Side-chain swaps in a nanobody designed against YbaB

The target is the DNA-binding protein YbaB from Pseudonocardia, possibly a single domain of it.

Target sequence: MDPRPSRHLTGLPSAPSSSAPTDTSDVRAWLADYRGRMEELRDRAERAQAQLEGLTATASSRDGAVTVTVNGSGALLELRFGSRAEEMPRARLADLVLTLSREAAADASRQVREVVEPVTAAGRAAR

Starting nanobody, numbered sequentially along the chain: DVQLQASGGGSVQAGGSLRLSCVASQNLSSLDSMGWYRQVPGSQRERVALIRRDLLLYAGSVEGRFTISRDNAKNSIYLQMNNLKPEDSAVYYCRADKSRAYWGQGTQVTVSS

Predicted structure:
């Protein structure tokens, strides 16, 4: 009365080493191990996604004239001007905003890669 | 080679402040950048703050609470950490970049609730 559908699993190499009963047990153990690895991968991906949802990066000029904050995709979230910005020509401010935005986006991309790389490495290892 | 000595860690209650210091063995003008990283056991090091010639970078989790600065006369950078939270607890490392990355010894920061 024990239904053992694992005996009919296709695509699994089943090289009997010494006995047929271990053949069925080996398949079940392999499937349990595979499921465990897939569950761990899913858990890692969920944690990474949560980290990415809150990820921001901030770049400032050293004198505090401009501060830029972006999200994980590099989209601008906040731009602030400090008192030193009052002394700058508008063209210089524009160049500074562009430079800081570029640097913040690059840092956000770096942070995203650091969050994602362990998950992709675990996925490659689970295969 | 660049040698870095980090100090200033300690234990504080949440809401408290600490100031980390890092002394470099070379003039700071000879370095491309310097910064602070932190690591909780079992995790990768996370960049917290970076100072370059003309810009500062902060992780979003510390923006507005932490300030990186440097003193060229003392060959030092600092990390002023205000409004500390338990999740800021970590070993903090100073890093300098020149021909390659150089790391200081870690200094422990512990924030209790």
């Amino acid at each position: 009365m024990d239904p053992r559908p694992s005996r009919h699993l296709t695509g699994l190499p089943s090289a009997p080493s010494s006995s047929a009963p271990t053949d069925t047990s080996d398949v079940r153990a392999w499937l349990a191990d595979y499921r465990g690895r897939m569950e761990e991968l899913r858990d890692r991906a969920e944690r990474a996604q949560a980290q990415l949802e809150g990820l921001t990066a901030t770049a400032s000029s050293r004198d505090g004239a401009v501060t830029v904050t972006v999200n994980g995709s590099g989209a601008l979230l906040e731009l602030r001007f400090g008192s030193r910005a009052e002394e700058m020509p508008r063209a210089r401010l524009a160049d500074l905003v562009l430079t800081l935005s570029r640097e913040a986006a690059a840092d956000a991309s770096r942070q995203v890669r650091e969050v994602v790389e362990p998950v992709t490495a675990a996925g490659r290892a689970a295969r | 080679d660049v040698q870095l000595q980090a100090s200033g860690g300690g234990s504080v209650q949440a809401g408290g402040s600490l100031r980390l210091s890092c002394v470099a063995s070379q003039n700071l003008s000879s370095l491309d950048s310097m910064g602070w990283y932190r690591q909780v056991p079992g995790s990768q090091r996370e960049r917290v703050a970076l100072i370059r010639r003309d810009l500062l970078l902060y992780a979003g989790s510390v923006e507005g609470r932490f300030t990186i600065s440097r003193d060229n006369a003392k060959n030092s950078i600092y990390l002023q950490m205000n409004n500390l939270k338990p999740e800021d607890s970590a070993v903090y490392y100073c890093r300098a970049d020149k021909s390659r990355a150089y790391w200081g010894q870690g200094t422990q920061v512990t924030v209790s609730s």

Every structure and binding effect described here is computed, not measured.

1. Swapping binder leucine 55 to phenylalanine and tyrosine 58 to glycine, both in CDR2, probably gives a worse binder. In the starting design, Leu55 rests against Glu103 on a target helix, and Tyr58 forms a backbone hydrogen bond with Thr58 on a target strand. The variant has no reliable pose. Added bulk or a more flexible backbone could be responsible, and the starting design stays.

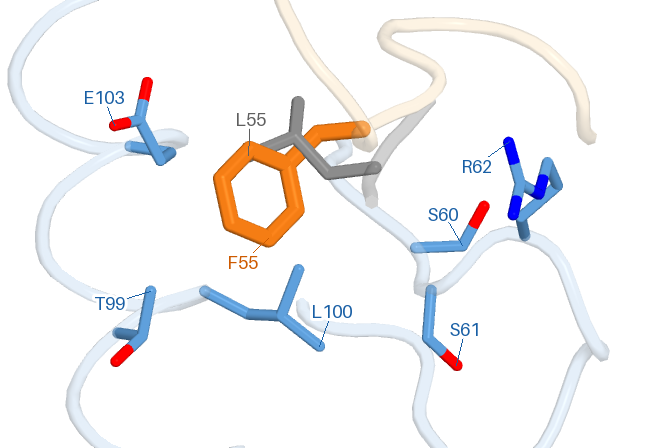
Binder leucine 55 to phenylalanine near target Leu100 and Glu103, with the old side chain gray, the new one orange and target residues blue. Only one of the repeated predictions is pictured each time, with dashes for its possible hydrogen bonds; the text follows the consensus of the predictions, so the two can differ.

2. If binder arginine 52 is changed to tryptophan and arginine 53 to tyrosine, predicted binding goes down. In the starting CDR2, Arg52 forms a salt bridge with target Glu103, and Arg53 makes a backbone hydrogen bond to target Arg62, in a loop. Tryptophan cannot supply the charge for that bridge, which may contribute, but the variant cannot be placed with confidence and is set aside.

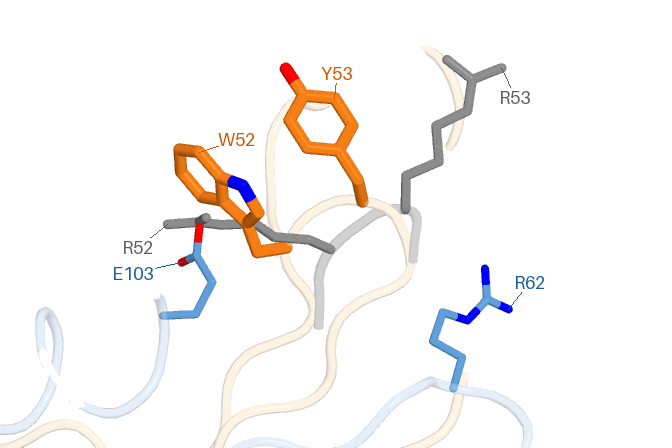
Arginine 52 to tryptophan and arginine 53 to tyrosine, laid onto the earlier pose near target Arg62 and Glu103.

3. The variant with CDR2 isoleucine 51 to tyrosine and alanine 59 to tyrosine is predicted to bind worse and is dropped. Binder Ile51 only grazes target Arg62, as binder Ala59 does target Thr56 and Gln111. The aromatic rings yield no dependable pose, perhaps because one or both crowd the nanobody or the interface.

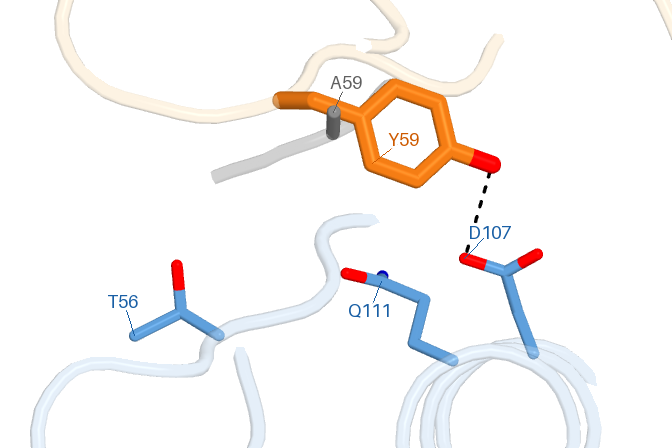
Alanine 59 to tyrosine near target Thr56, Asp107 and Gln111.

4. For binder serine 30 to aspartate, in CDR1, the predicted effect is neutral. Neither residue makes a lasting contact with the target, so the added charge has no evident partner. Ser30 stays.

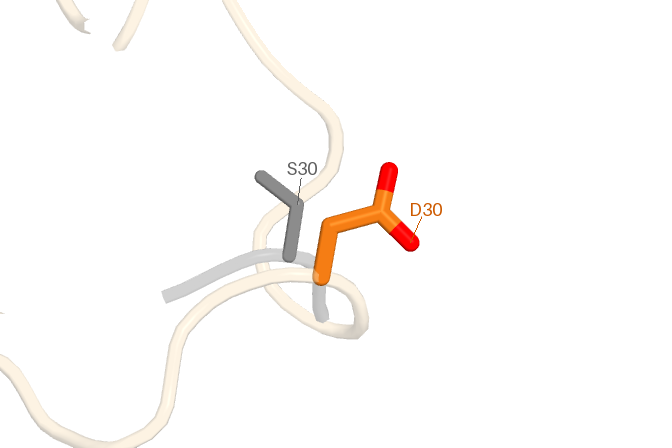
Serine 30 to aspartate, with no target residue close enough to draw.

5. With binder leucine 55 swapped to isoleucine, the variant far outperforms the starting design in predicted binding. Ile55 keeps the contact with target Glu103 and also meets target Leu100, while binder Asp54 gains a salt bridge with target Arg62. Isoleucine branches closer to the backbone, a shape that may fit the helix better and help position its neighbor. This becomes the best design so far.

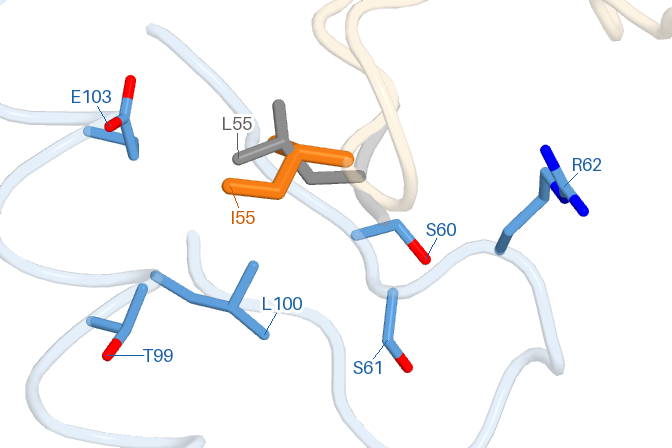
Leucine 55 to isoleucine near target Arg62, Leu100 and Glu103.

6. Swapping binder arginine 53 to lysine and tyrosine 58 to arginine probably gives a much worse binder. In the best design so far, Arg53 merely brushes target Arg62, while Tyr58 pairs with the backbone of target Thr58. The variant has no convincing pose and is discarded. Since lysine preserves the charge at a marginal contact, losing the tyrosine is the likelier cause, though it is not tested alone.

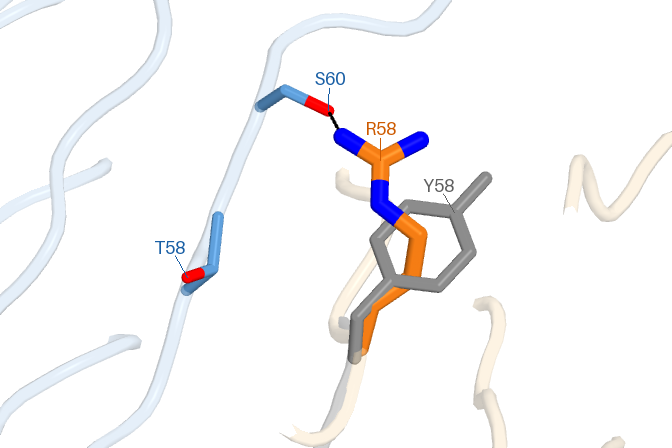
Tyrosine 58 to arginine near target Thr58 and Ser60.

7. If binder isoleucine 55 is changed to leucine and leucine 57 to aspartate, predicted binding falls sharply. The first swap undoes the change made in trial 5. The second replaces a hydrophobic side chain lying against target Ala59 and Glu103 with a charge that the glutamate could repel. No reliable pose remains, and neither swap is kept.

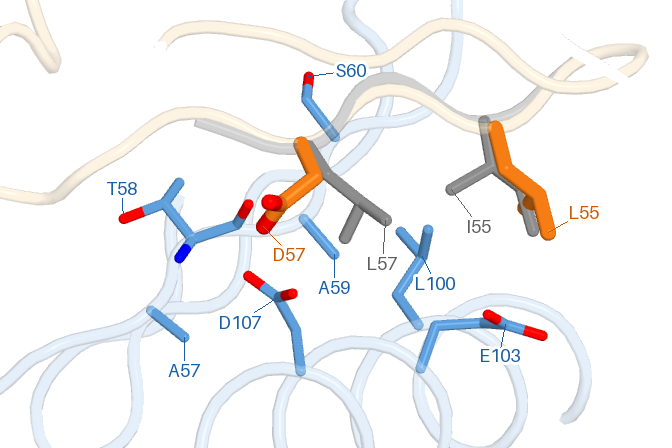
Isoleucine 55 to leucine and leucine 57 to aspartate, laid onto the earlier pose near target Ala59, Leu100 and Glu103.

8. The variant with CDR2 leucine 56 to glutamate is predicted to bind far worse and is dropped. Like leucine, binder Glu56 pairs with the backbone of target Ser60 and lies against target Arg62, but it gains no salt bridge despite the opposite charges. Binder Ile55 also loses touch with target Glu103. The site may prefer a nonpolar surface against the arginine.

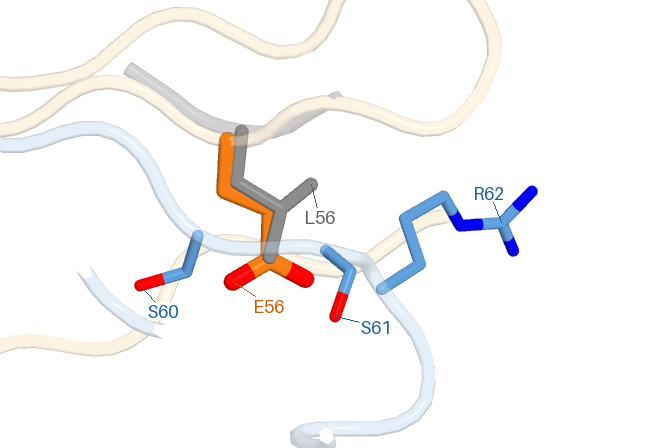
Leucine 56 to glutamate near target Ser60, Ser61 and Arg62.

9. For binder arginine 52 to isoleucine with tyrosine 58 to arginine, the prediction is strongly unfavorable. Isoleucine cannot form the salt bridge to target Glu103, and Arg58 again replaces the residue paired with target Thr58. The model finds no trustworthy pose, so either swap could be responsible, and both are left out.

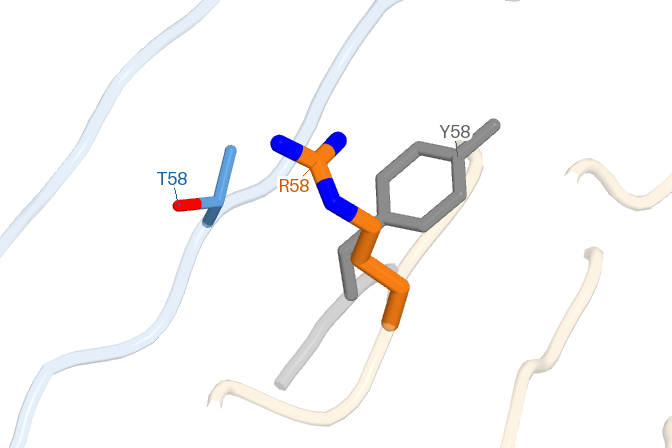
Tyrosine 58 to arginine beside target Thr58.

10. With binder isoleucine 55 swapped to valine, the variant roughly matches the best design so far in predicted binding. Val55 still contacts target Leu100 and Glu103. Both residues branch at the beta carbon, unlike leucine, suggesting that branching matters more here than size. Ile55 is retained.

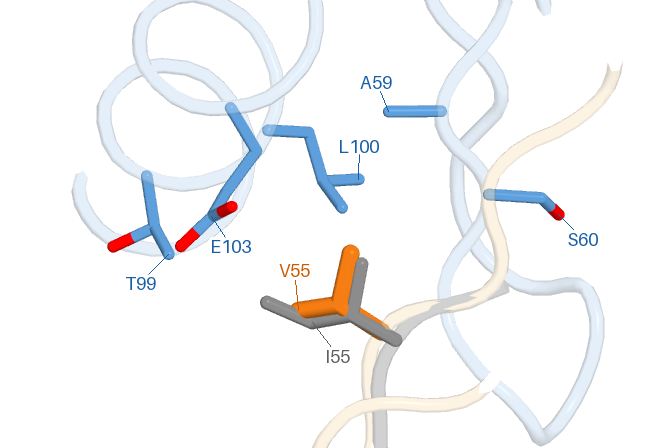
Isoleucine 55 to valine near target Leu100 and Glu103.

11. Swapping binder leucine 56 to histidine probably gives a worse binder. The backbone bond to target Ser60 and the contact with target Arg62 both persist, so the contacts do not explain the decline. As with glutamate, greater polarity may be a poor fit. Leu56 stays.

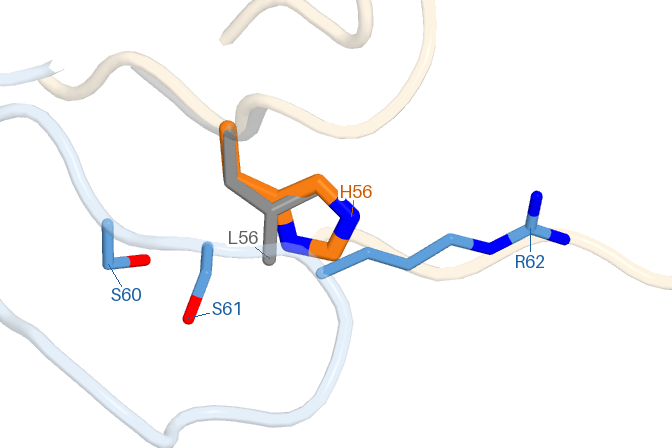
Leucine 56 to histidine near target Ser60, Ser61 and Arg62.

12. If binder isoleucine 55 is changed to glutamine and leucine 57 to lysine, predicted binding drops steeply. The original pair presents a hydrophobic surface to target Ala59, Leu100 and Glu103. Lysine could in principle pair with the glutamate, but this variant has no credible pose and is rejected. Burying polar groups there is plausibly too costly.

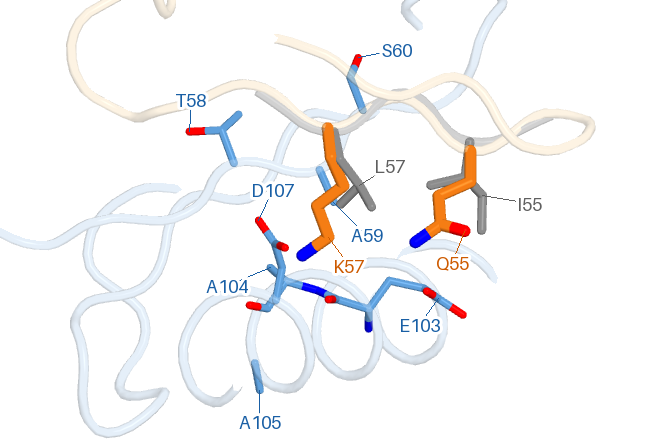
Isoleucine 55 to glutamine and leucine 57 to lysine, laid onto the earlier pose near target Ala59, Glu103 and Asp107.

13. The variant with binder aspartate 32 to histidine and arginine 53 to glycine is predicted to bind better and becomes the best design so far. Position 32, in CDR1, has no stable target contact before or after, and position 53 still only skims target Arg62. Binder framework Arg70 now rests against Arg62. Removing a positive charge nearby or freeing the CDR2 turn might help, but the contacts explain little and neither swap is isolated.

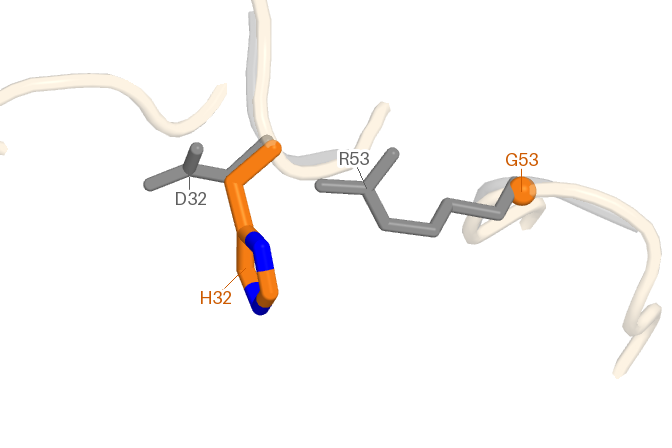
Aspartate 32 to histidine and arginine 53 to glycine, with no target residue close enough to draw.

14. For binder leucine 56 to alanine, the prediction is unfavorable. Ala56 keeps the backbone bond to target Ser60 but no longer reaches target Arg62. Together with the glutamate and histidine results, this suggests that the position needs both reach and nonpolar character. Leucine is kept.

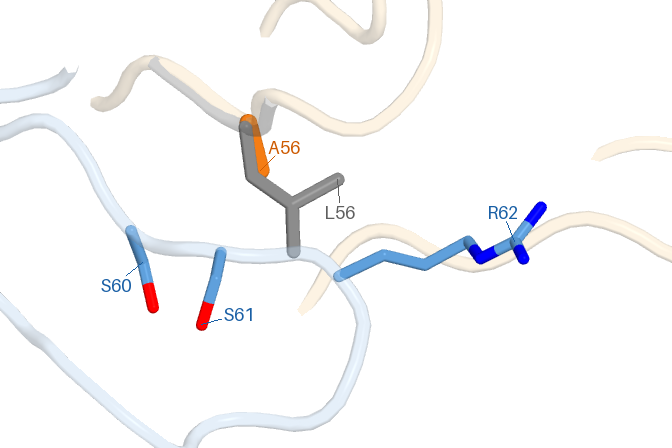
Leucine 56 to alanine near target Ser60, Ser61 and Arg62.

15. With binder lysine 98 swapped to leucine, in CDR3, predicted binding is about level with the best design so far. Neither side chain engages the target consistently. Binder Arg70 gains a backbone hydrogen bond to target Arg62 without apparent benefit, and Lys98 remains.

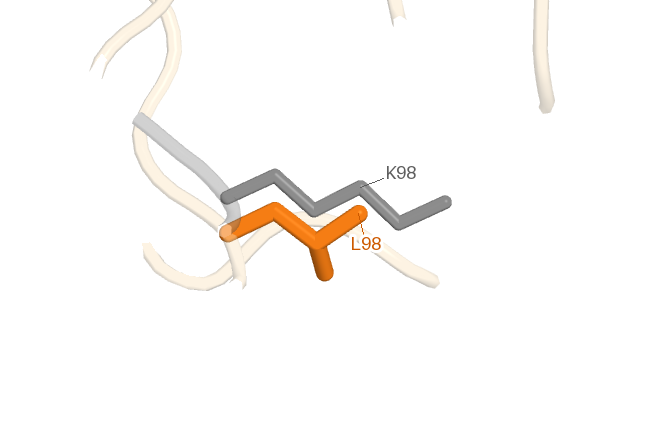
Lysine 98 to leucine, with no target residue close enough to draw.

16. Swapping binder leucine 57 to arginine and tyrosine 58 to leucine probably gives a far worse binder. Leu57 spans target Ala59 on the strand and Glu103 on the helix, and Tyr58 continues the backbone pairing at target Thr58. The variant cannot be positioned reliably and is set aside. A charge at 57 or the loss of the ring at 58 could account for this.

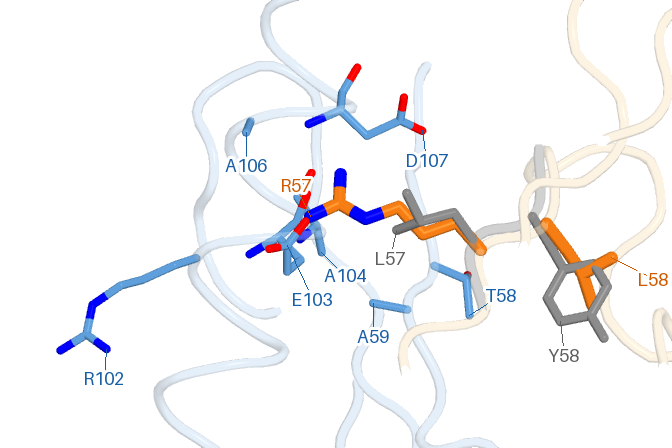
Leucine 57 to arginine and tyrosine 58 to leucine, laid onto the earlier pose near target Thr58, Ala59 and Glu103.

17. If binder leucine 28 is changed to isoleucine and serine 30 to aspartate, predicted binding stays about flat. Neither CDR1 position has a persistent target contact before or after. Binder Arg70 loses its contact with target Arg62, which suggests that this contact matters little. The swaps are not adopted.

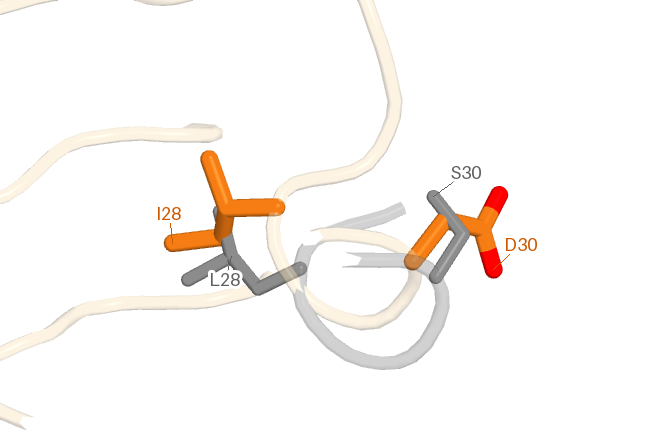
Leucine 28 to isoleucine and serine 30 to aspartate, with no target residue close enough to draw.

18. The variant with binder arginine 52 to lysine and aspartate 54 to tyrosine shows no clear predicted gain or loss. Lys52 preserves the salt bridge to target Glu103. Tyr54 keeps the backbone bond to target Arg62 but gives up the salt bridge with it and instead touches target Leu96. The new contact may offset the lost one, and the best design so far stands.

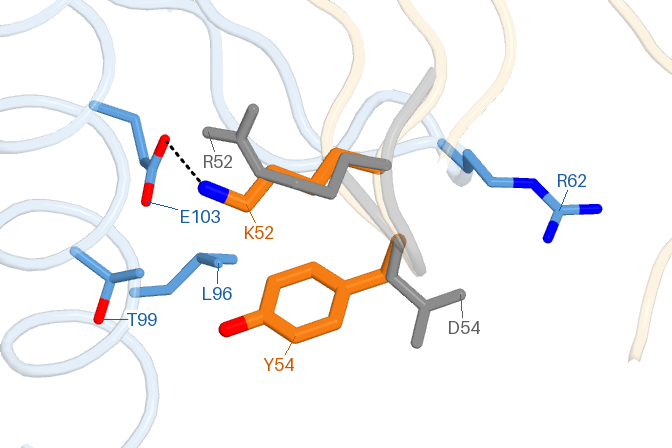
Arginine 52 to lysine and aspartate 54 to tyrosine near target Arg62, Leu96 and Glu103.

The best design overall comes from trial 13 and carries leucine 55 to isoleucine, aspartate 32 to histidine and arginine 53 to glycine. Its predicted binding is far better than that of the starting design, and its modelled interface is moderately confident.

Final sequence: DVQLQASGGGSVQAGGSLRLSCVASQNLSSLHSMGWYRQVPGSQRERVALIRGDILLYAGSVEGRFTISRDNAKNSIYLQMNNLKPEDSAVYYCRADKSRAYWGQGTQVTVSS

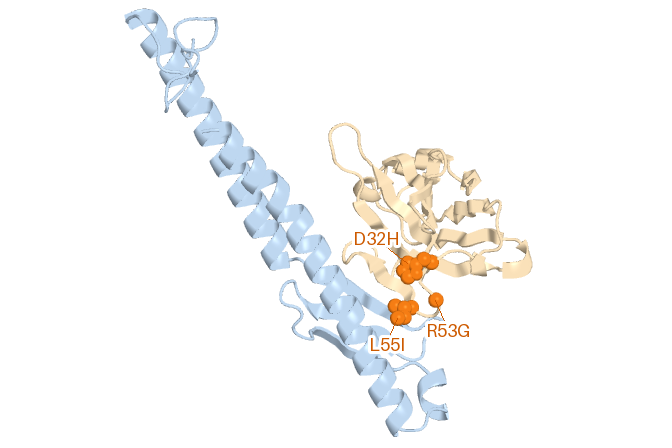
The final complex, with the target pale blue, the binder pale orange and side chains that differ from the start as orange spheres.

The predictions favor an interface carried by CDR2, with binder residues 54, 56 and 58 making backbone bonds to target Arg62, Ser60 and Thr58. They favor a beta-branched hydrophobic residue, isoleucine or valine, at binder position 55 against target Leu100 and Glu103, and leucine at 56 against Arg62. Binder Leu57 and Tyr58 are best retained, as is a positive charge at 52 facing target Glu103, although these positions are only tested in double swaps. Binder position 53 accepts glycine alongside His32, and 54 accepts tyrosine alongside Lys52. Framework salt bridges, from binder Arg47 to target Asp107 and binder Glu63 to target Arg80, flank this core but are untested.

The predictions argue against polar or very small side chains at binder position 56, and against combinations that put a charge at 57, remove the charge at 52, replace Tyr58 or add aromatic rings at 51 and 59. The swaps at 28, 30 and 98, which lack stable target contacts, offer no predicted gain.